A tyrosine lies among phenylalanines, leucines and a methionine on a helical face of the target, an OmpH family outer membrane protein from Bacteroidota. Glutamines and charged residues border this nonpolar patch, and a 92-residue minibinder is modelled against it, making contact through its second and fifth helices.

The target sequence: MKNLLLGLVLFIGFGAAAQSKVAHVDSQKLLDTMPSRKAAISQLDQIQKSGVAELEEMQKAFEAAYKIFMEKGNDMPPMIKENEQNKLMRMQQNLETRQGELEQELKTYSEQLNQPILERVQKAIEIVSERKKLNYVLDQSSMTMYYKGGMDITNEVITELLILDAASTKK

The starting binder: SSRREEIVKKIARPLMELASYLAKKNPDGYINLLYLALKASSPIELVESLLENADEESKKRVREVKEVVEELGKGLNARDYEKIRASILKVD

Here is the predicted structure of the unmutated complex.
């Protein structure tokens, strides 16, 4: 009885060894754990808030100049009126240009901050996968899937990820 | 290009034509257009503001595209509107 069950397990074990080993991971939990990701989000938020404040001040300046022009523009000498029109056009141009610059700066900086974060996540998954001889790791947070039981490596990956993340932030 | 980008262009074109006309023929009207575009949050809101607050030539041109803007603009977001507004400014 015991030797038959051991033989069956070994025979099933050879079949299982011939199949791909699969685990799953909660990538959102990995990202939420990383101090460097929390710092990146805070930096991006600060840059966004600063940019919004800058654009609001430029908008207020345009509106104030516009109101004065609407009140007094018809009383201005022709050359002075033309200069004020050109000034308002330049202020609006500067606002639109600056808005586009700030959007691009935020996008570029987000990519620069996110790239090494994603690389560390990938590396941590690779370290655990090689240790456990896995062929595939499925991201349970990015797809609809059923996984009653199965191999969940999230906590093991977090352990490796925090080591990698701490090393990247050395002074 | 996506269908969203096609819609943005269809809305932007008549507004760019209006801006071109005003910049050349009525600089005060062009500045008013820029002001109303800055205060608006959507193409629909801009069209409504122009129909209420613009000169008669601008109102005439905007009426011709009002239905198109109202129909197509419902699916647009703030970034889409920012692109339309920027087009008005970049008209030479």
């Amino acid at each position: 009885m015991k030797n038959l069950l051991l033989g069956l397990v070994l025979f099933i074990g050879f079949g299982a060894a011939a199949q791909s080993k699969v685990a799953h991971v909660d990538s959102q939990k990995l990202l939420d754990t990383m101090p460097s990701r929390k710092a990146a989000i805070s930096q991006l938020d600060q840059i966004q808030k600063s940019g919004v404040a800058e654009l609001e001040e430029m908008q207020k300046a345009f509106e104030a100049a516009y109101k004065i022009f609407m009140e007094k523009g018809n009383d201005m000498p022709p050359m002075i009126k033309e200069n004020e029109q050109n000034k308002l056009m330049r202020m609006q141009q500067n606002l639109e240009t600056r808005q586009g610059e700030l959007e691009q700066e935020l996008k570029t900086y987000s990519e620069q901050l996110n790239q090494p974060i994603l690389e560390r996540v990938q590396k941590a998954i690779e370290i655990v996968s090689e240790r456990k001889k896995l062929n595939y790791v499925l991201d349970q947070s990015s797809m609809t899937m059923y996984y009653k039981g199965g191999m969940d490596i999230t906590n093991e990956v977090i352990t490796e990820l925090l080591i990698l993340d701490a090393a990247s932030t050395k002074k | 290009s996506s269908r969203r980008e096609e819609i943005v262009k269809k809305i932007a074109r008549p507004l760019m034509e209006l801006a071109s006309y005003l910049a050349k023929k009525n600089p005060d009207g062009y500045i008013n257009l820029l002001y109303l575009a800055l205060k608006a949050s959507s193409p629909i809101e801009l069209v409504e503001s122009l129909l209420e607050n613009a000169d008669e030539e601008s109102k005439k041109r905007v009426r011709e595209v009002k239905e198109v803007v109202e129909e197509l603009g419902k699916g647009l977001n703030a970034r889409d509107y920012e692109k339309i507004r920027a087009s008005i400014l970049k008209v030479d």

All structures and changes in binding described here come from computational prediction, not from laboratory measurement. Each variant is made from and compared with the reference, meaning the best design so far.

Does Pro27Glu together with Arg85Gln impair binding? Yes, predicted binding is severely impaired, and no reliable pose emerges. In the reference, binder Pro27 only grazes target Gln85, while binder Arg85 forms a salt bridge with target Glu96 and a hydrogen bond to target Gln99. Glutamine cannot supply that positive charge, though losing the rigid proline in helix 2 could also matter.

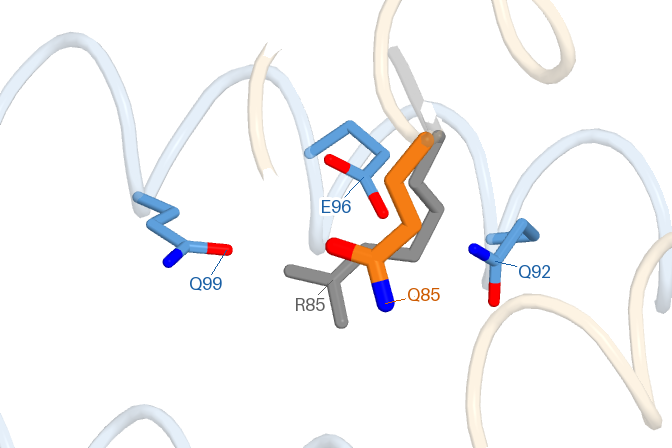
Arg85Gln overlaid on the reference pose near target Gln92, Glu96 and Gln99, with the old side chain gray, the new one orange and target residues blue. Dashes in these pictures mark polar contacts in a single prediction; the text goes by what most predictions agree on, which may be fewer bonds.

How does the Glu82Leu variant bind compared with the reference? It is predicted to bind about equally well, and is not kept. In helix 5, binder Glu82 hydrogen-bonds to target Gln99 but sits near the like charge of target Glu103. Leucine still rests against Gln99 and gives up both the bond and the repulsion, which may offset each other.

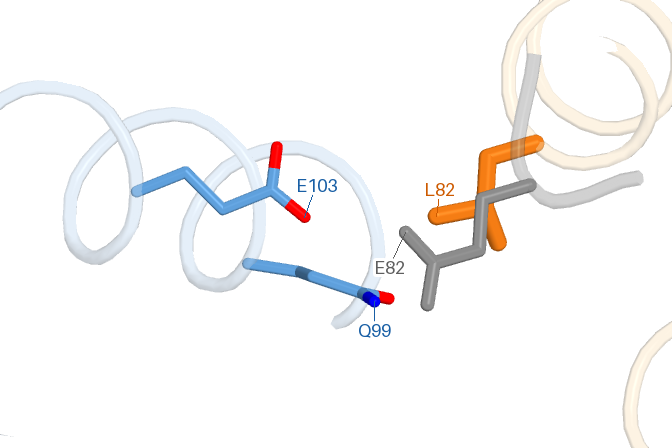
Glu82Leu beside target Gln99 and Glu103.

How would Tyr35Asp change the interaction? It would be expected to weaken it greatly. Binder Tyr35, in helix 2, lies against the rings of target Phe62 and Tyr66, and with aspartate there the binder cannot be placed with confidence. A short, charged side chain probably cannot cover that aromatic surface, and is costly to remove from water.

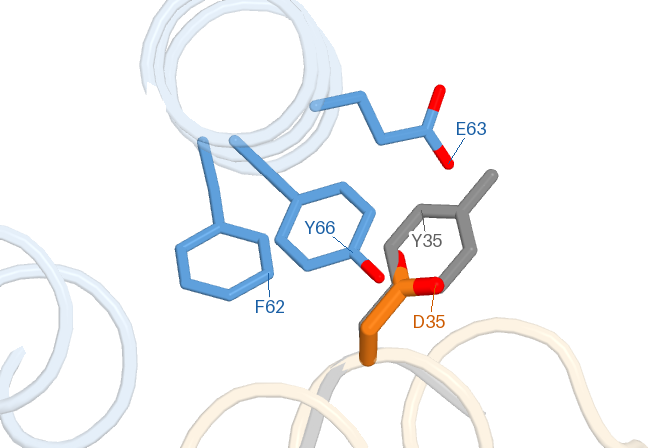
Tyr35Asp overlaid on the reference pose, with target Phe62, Glu63 and Tyr66.

Does Ala23Lys together with Arg61Leu impair binding? No, it improves predicted binding, and this variant becomes the reference. Neither original residue touches the target steadily. Lys23, in binder helix 1, now brushes target Met89, while Leu61 in helix 4 makes no steady contact, and binder Arg85 loses its packing against target Glu96. These contacts hardly explain the gain, and neither replacement can be credited alone.

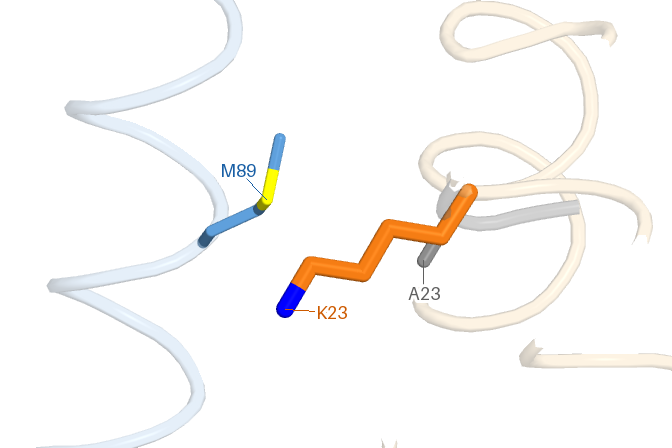
Ala23Lys beside target Met89.

How does the Ile31Phe variant compare with the reference? It is predicted to bind far more weakly, with no dependable placement. Binder Ile31 sits in helix 2, nestled among target Tyr66, Gln85, Leu88 and Met89. Phenylalanine is also hydrophobic, so the likely trouble is shape: a broad, rigid ring may not fit where the compact, branched isoleucine does.

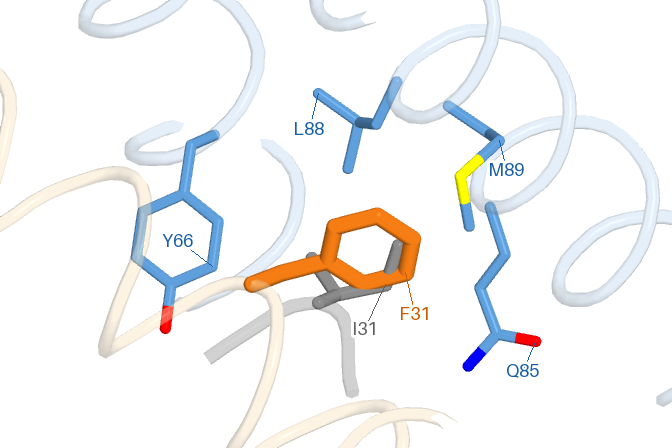
Ile31Phe among target Tyr66, Gln85, Leu88 and Met89.

How would Leu34Lys with Leu89Arg change the interaction? It would weaken it sharply in the prediction, leaving the pose uncertain. Binder Leu34 lies against target Met89 and Gln92, and binder Leu89, in helix 5, against target Gln92, Gln93 and Glu96. Long, positively charged side chains may be hard to accommodate where the helices meet, but either replacement could be responsible.

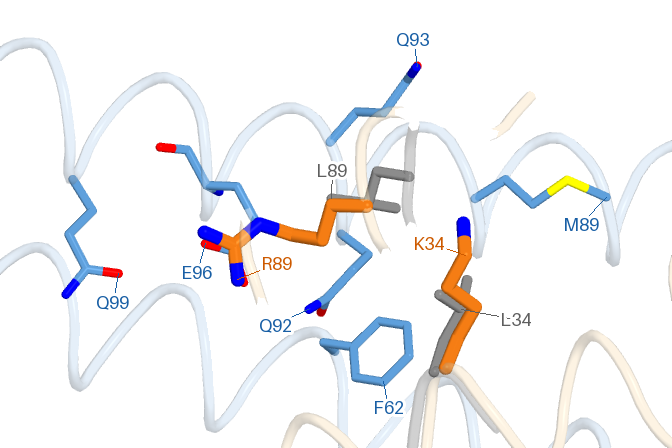
Leu34Lys and Leu89Arg overlaid on the reference pose, with target Met89, Gln92, Gln93 and Glu96.

Does Tyr30Asp impair binding? Yes, modelled binding is much poorer, and no convincing complex forms. The ring of binder Tyr30, in helix 2, rests on target Met89. Aromatic rings pair well with methionine's polarizable, sulfur-containing side chain, and aspartate probably removes that cover while setting a charge beside a nonpolar group.

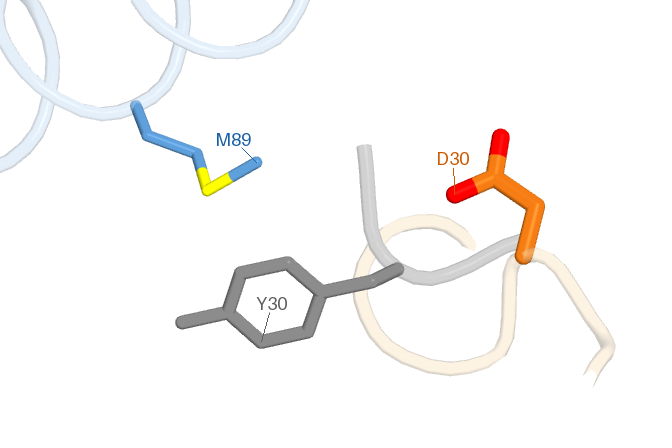
Tyr30Asp overlaid on the reference pose, next to target Met89.

How does the variant with Asp28Arg and Tyr35Arg bind compared with the reference? It is predicted to bind much more weakly and has no settled pose. Binder Asp28, in helix 2, makes a salt bridge with target Lys81 and a hydrogen bond to target Gln85, so arginine would bring like charges together. The other arginine removes the ring that meets target Phe62 and Tyr66. Both are plausible causes.

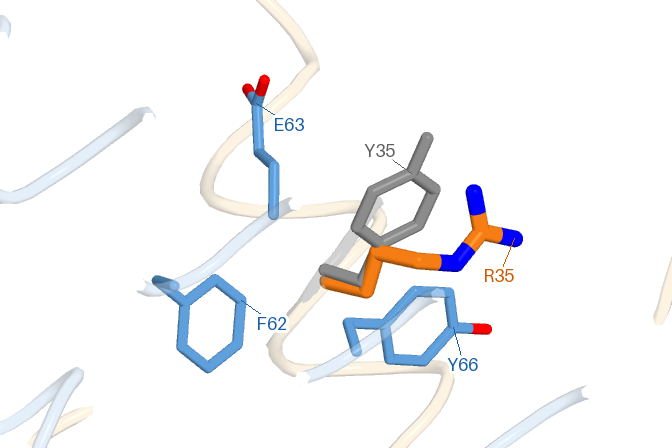
Tyr35Arg overlaid on the reference pose, with target Phe62, Glu63 and Tyr66.

How would Tyr30Val with Ile31Tyr change the interaction? It would be expected to weaken it badly, with no trustworthy arrangement of the chains. Both original residues touch target Met89. Valine offers less reach at binder position 30, while tyrosine may crowd target Tyr66 and Leu88 from position 31. That agrees with Ile31Phe, although this pair cannot separate the effects.

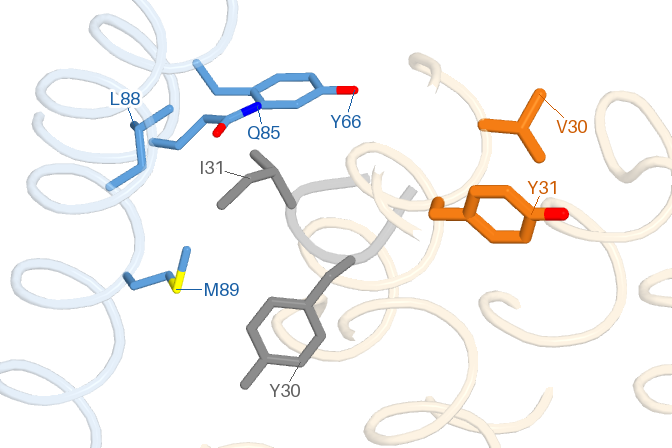
Tyr30Val and Ile31Tyr overlaid on the reference pose, with target Tyr66, Gln85, Leu88 and Met89.

Does Lys23Arg impair binding? No; predicted binding is left about as it is, and the reference keeps its lysine. Arginine skims target Met89 just as lysine does. Both are long and positively charged, and so light a contact apparently does little to distinguish them.

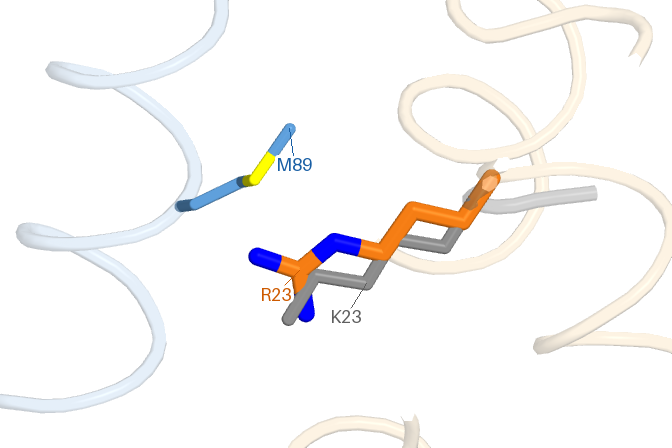
Lys23Arg beside target Met89.

How does the Asp28Gln variant bind relative to the reference? Its computed binding is far weaker, and its position on the target is unresolved. Glutamine can still form hydrogen bonds, but it is longer than aspartate and cannot make the salt bridge to target Lys81. Since this replacement comes alone, it suggests that the negative charge, the short reach to target Gln85, or both are important.

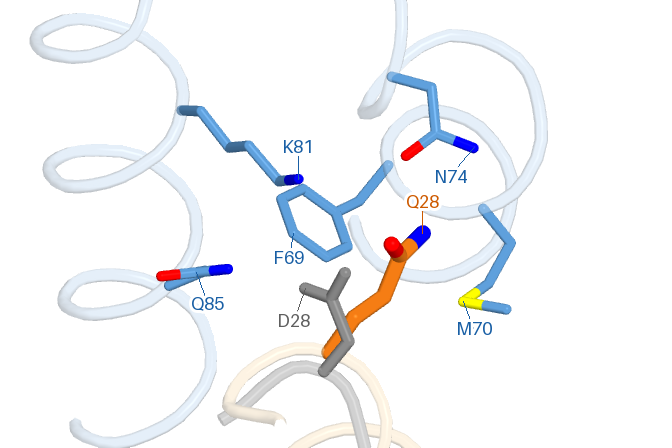
Asp28Gln with target Phe69, Lys81 and Gln85.

How would Asp28His with Leu38Thr change the interaction? It would greatly weaken the modelled interaction, leaving no clear pose. Histidine, like glutamine, lacks the negative charge that pairs with target Lys81, which could be enough to explain the loss. Binder Leu38, further along helix 2, touches target Gln59, Phe62 and Leu95, but the effect of threonine there cannot be read from this pair.

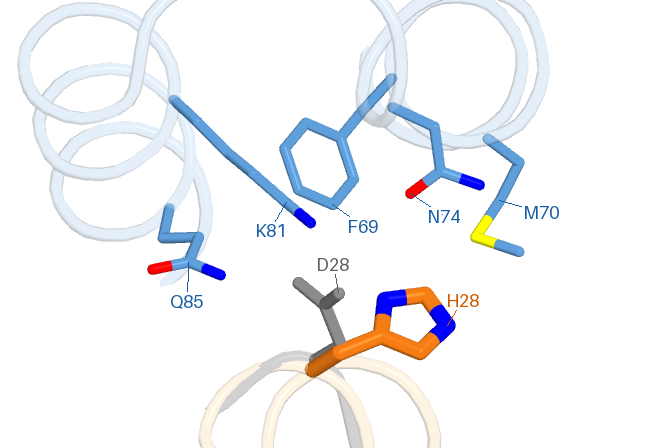
Asp28His overlaid on the reference pose, with target Phe69, Lys81 and Gln85.

Does Glu82Tyr impair binding? No; binding is predicted to stay essentially intact, and the reference is unchanged. Tyrosine leans on target Gln99 without glutamate's hydrogen bond or its charge near target Glu103. As with leucine, the exchange seems to cost about as much as it gains.

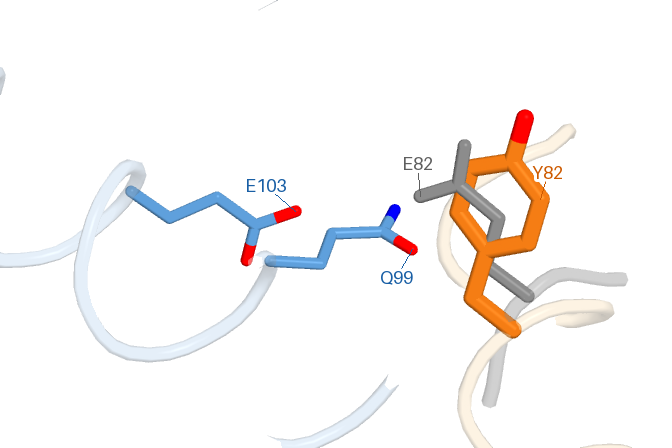
Glu82Tyr beside target Gln99 and Glu103.

How does the Leu89Ala variant bind compared with the reference? It is predicted to bind much more tightly, and it becomes the reference. Binder Leu89 lies against target Gln92, Gln93 and Glu96, whereas Ala89 makes a backbone hydrogen bond to Gln93. Elsewhere, binder Arg85 and Ala86 gain packing against target Glu96, and binder Lys23 settles onto target Met89. The smaller side chain may let helix 5 sit closer, so that its neighbours fit better.

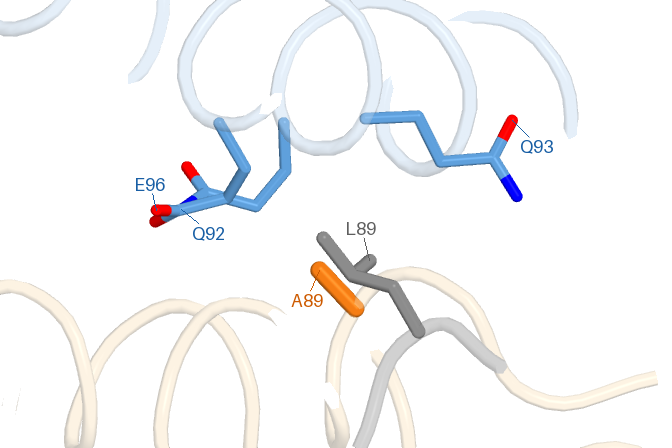
Leu89Ala with target Gln92, Gln93 and Glu96.

How would Glu82Asn change the interaction? It likely wouldn't change it, according to the prediction, so Glu82 stays. Asparagine trades the hydrogen bond to target Gln99 for glancing contact with target Glu96, Gln99 and Glu103, and removes the like charge. With aliphatic, aromatic and small polar residues all faring similarly, this position appears to contribute little overall.

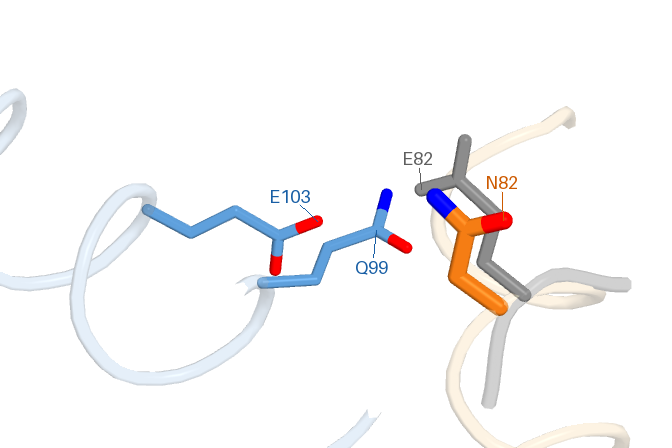
Glu82Asn beside target Gln99 and Glu103.

Does Ile31Gln together with Leu38Ala impair binding? Yes, predicted binding falls steeply, and the binder finds no reliable seat. Glutamine puts a polar amide where isoleucine meets target Tyr66, Leu88 and Met89, while alanine shortens the side chain reaching target Gln59 and Phe62. The sensitivity of binder position 31 makes it a reasonable suspect, but neither replacement is tested alone.

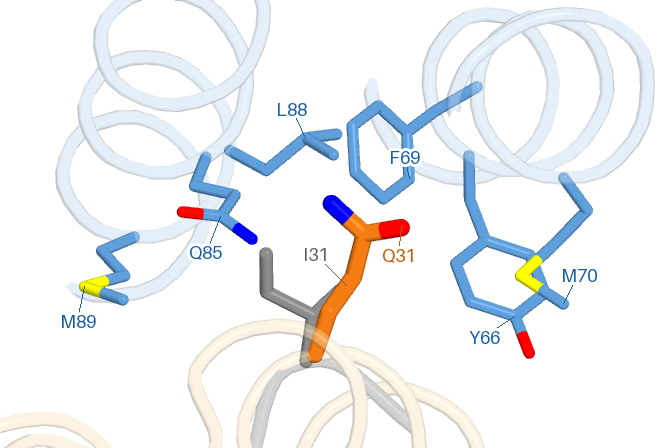
Ile31Gln overlaid on the reference pose, with target Tyr66, Gln85, Leu88 and Met89.

How does the variant with Tyr30Phe and Arg85Asp compare with the reference? It is expected to bind far more weakly, and its pose is doubtful. Phenylalanine retains a ring for target Met89 and loses only the hydroxyl. Aspartate replaces the binder's salt bridge to target Glu96 with a like charge. That reversal seems the likelier cause, though a role for the hydroxyl cannot be excluded.

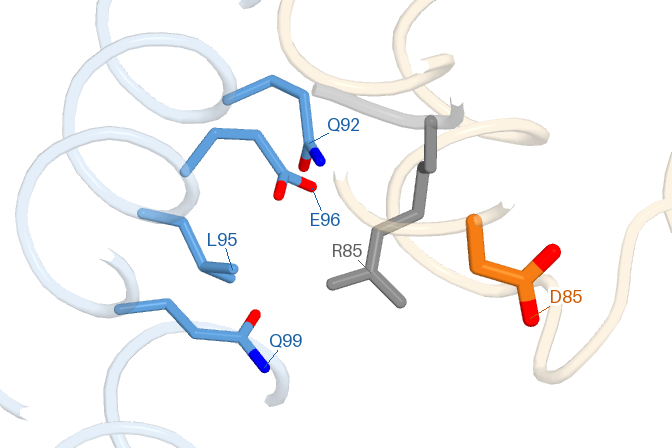
Arg85Asp overlaid on the reference pose, with target Gln92, Leu95, Glu96 and Gln99.

How would Leu38Gln change the interaction? It would likely leave predicted binding about the same, and it is not carried forward. Leucine touches target Gln59 and Phe62, while glutamine lies against target Gln59 and Leu95 and hydrogen-bonds to target Gln92. Binder Lys90 also loses its packing against target Glu96. The partly polar surroundings of position 38 may allow a new hydrogen bond to make up for lost packing.

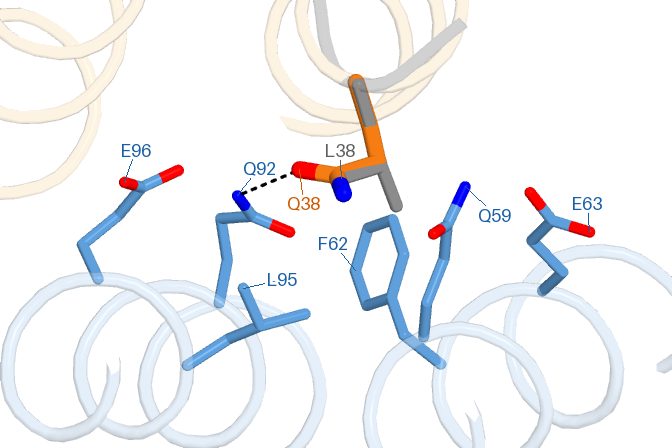
Leu38Gln with target Gln59, Phe62, Gln92 and Leu95.

The best design overall carries Ala23Lys, Arg61Leu and Leu89Ala. Its interface is modelled with confidence, and it is predicted to bind far better than the starting binder.

Its sequence: SSRREEIVKKIARPLMELASYLKKKNPDGYINLLYLALKASSPIELVESLLENADEESKKLVREVKEVVEELGKGLNARDYEKIRASIAKVD

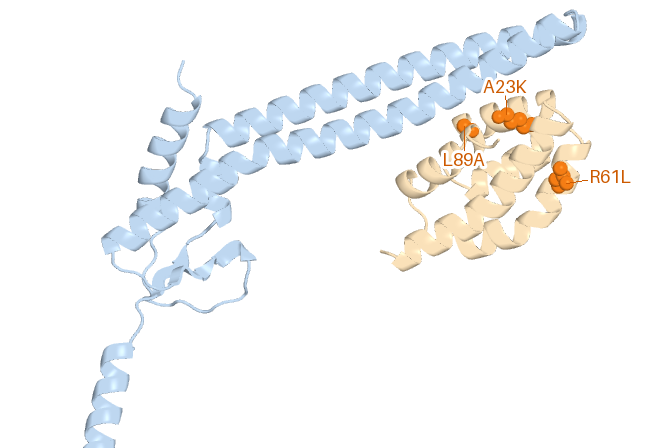
The whole final complex, with the target pale blue, the binder pale orange and the side chains that differ from the start as orange spheres.

For this target, the predictions favor a binder whose helix 2 closely matches the nonpolar patch. That means a compact hydrophobic Ile31 among target Tyr66, Leu88 and Met89, aromatic Tyr30 over target Met89, and aromatic Tyr35 against target Phe62 and Tyr66, with the short, acidic Asp28 paired with target Lys81. A single replacement at each of these positions causes a large predicted loss. Keeping binder Leu34 nonpolar and binder Arg85 opposite target Glu96 also looks prudent, though that evidence comes only from paired replacements.

In helix 5, the predictions favor a small residue, alanine, at binder position 89. Binder Lys23 and Leu61 help as a pair, with arginine serving equally at 23, while position 82 accepts varied side chains and position 38 takes glutamine as well as leucine. The changes to avoid in the binder are a bulky ring at 31, aspartate in place of the rings at 30 or 35, loss of the aspartate at 28 and, less certainly, loss of the positive charge at 85.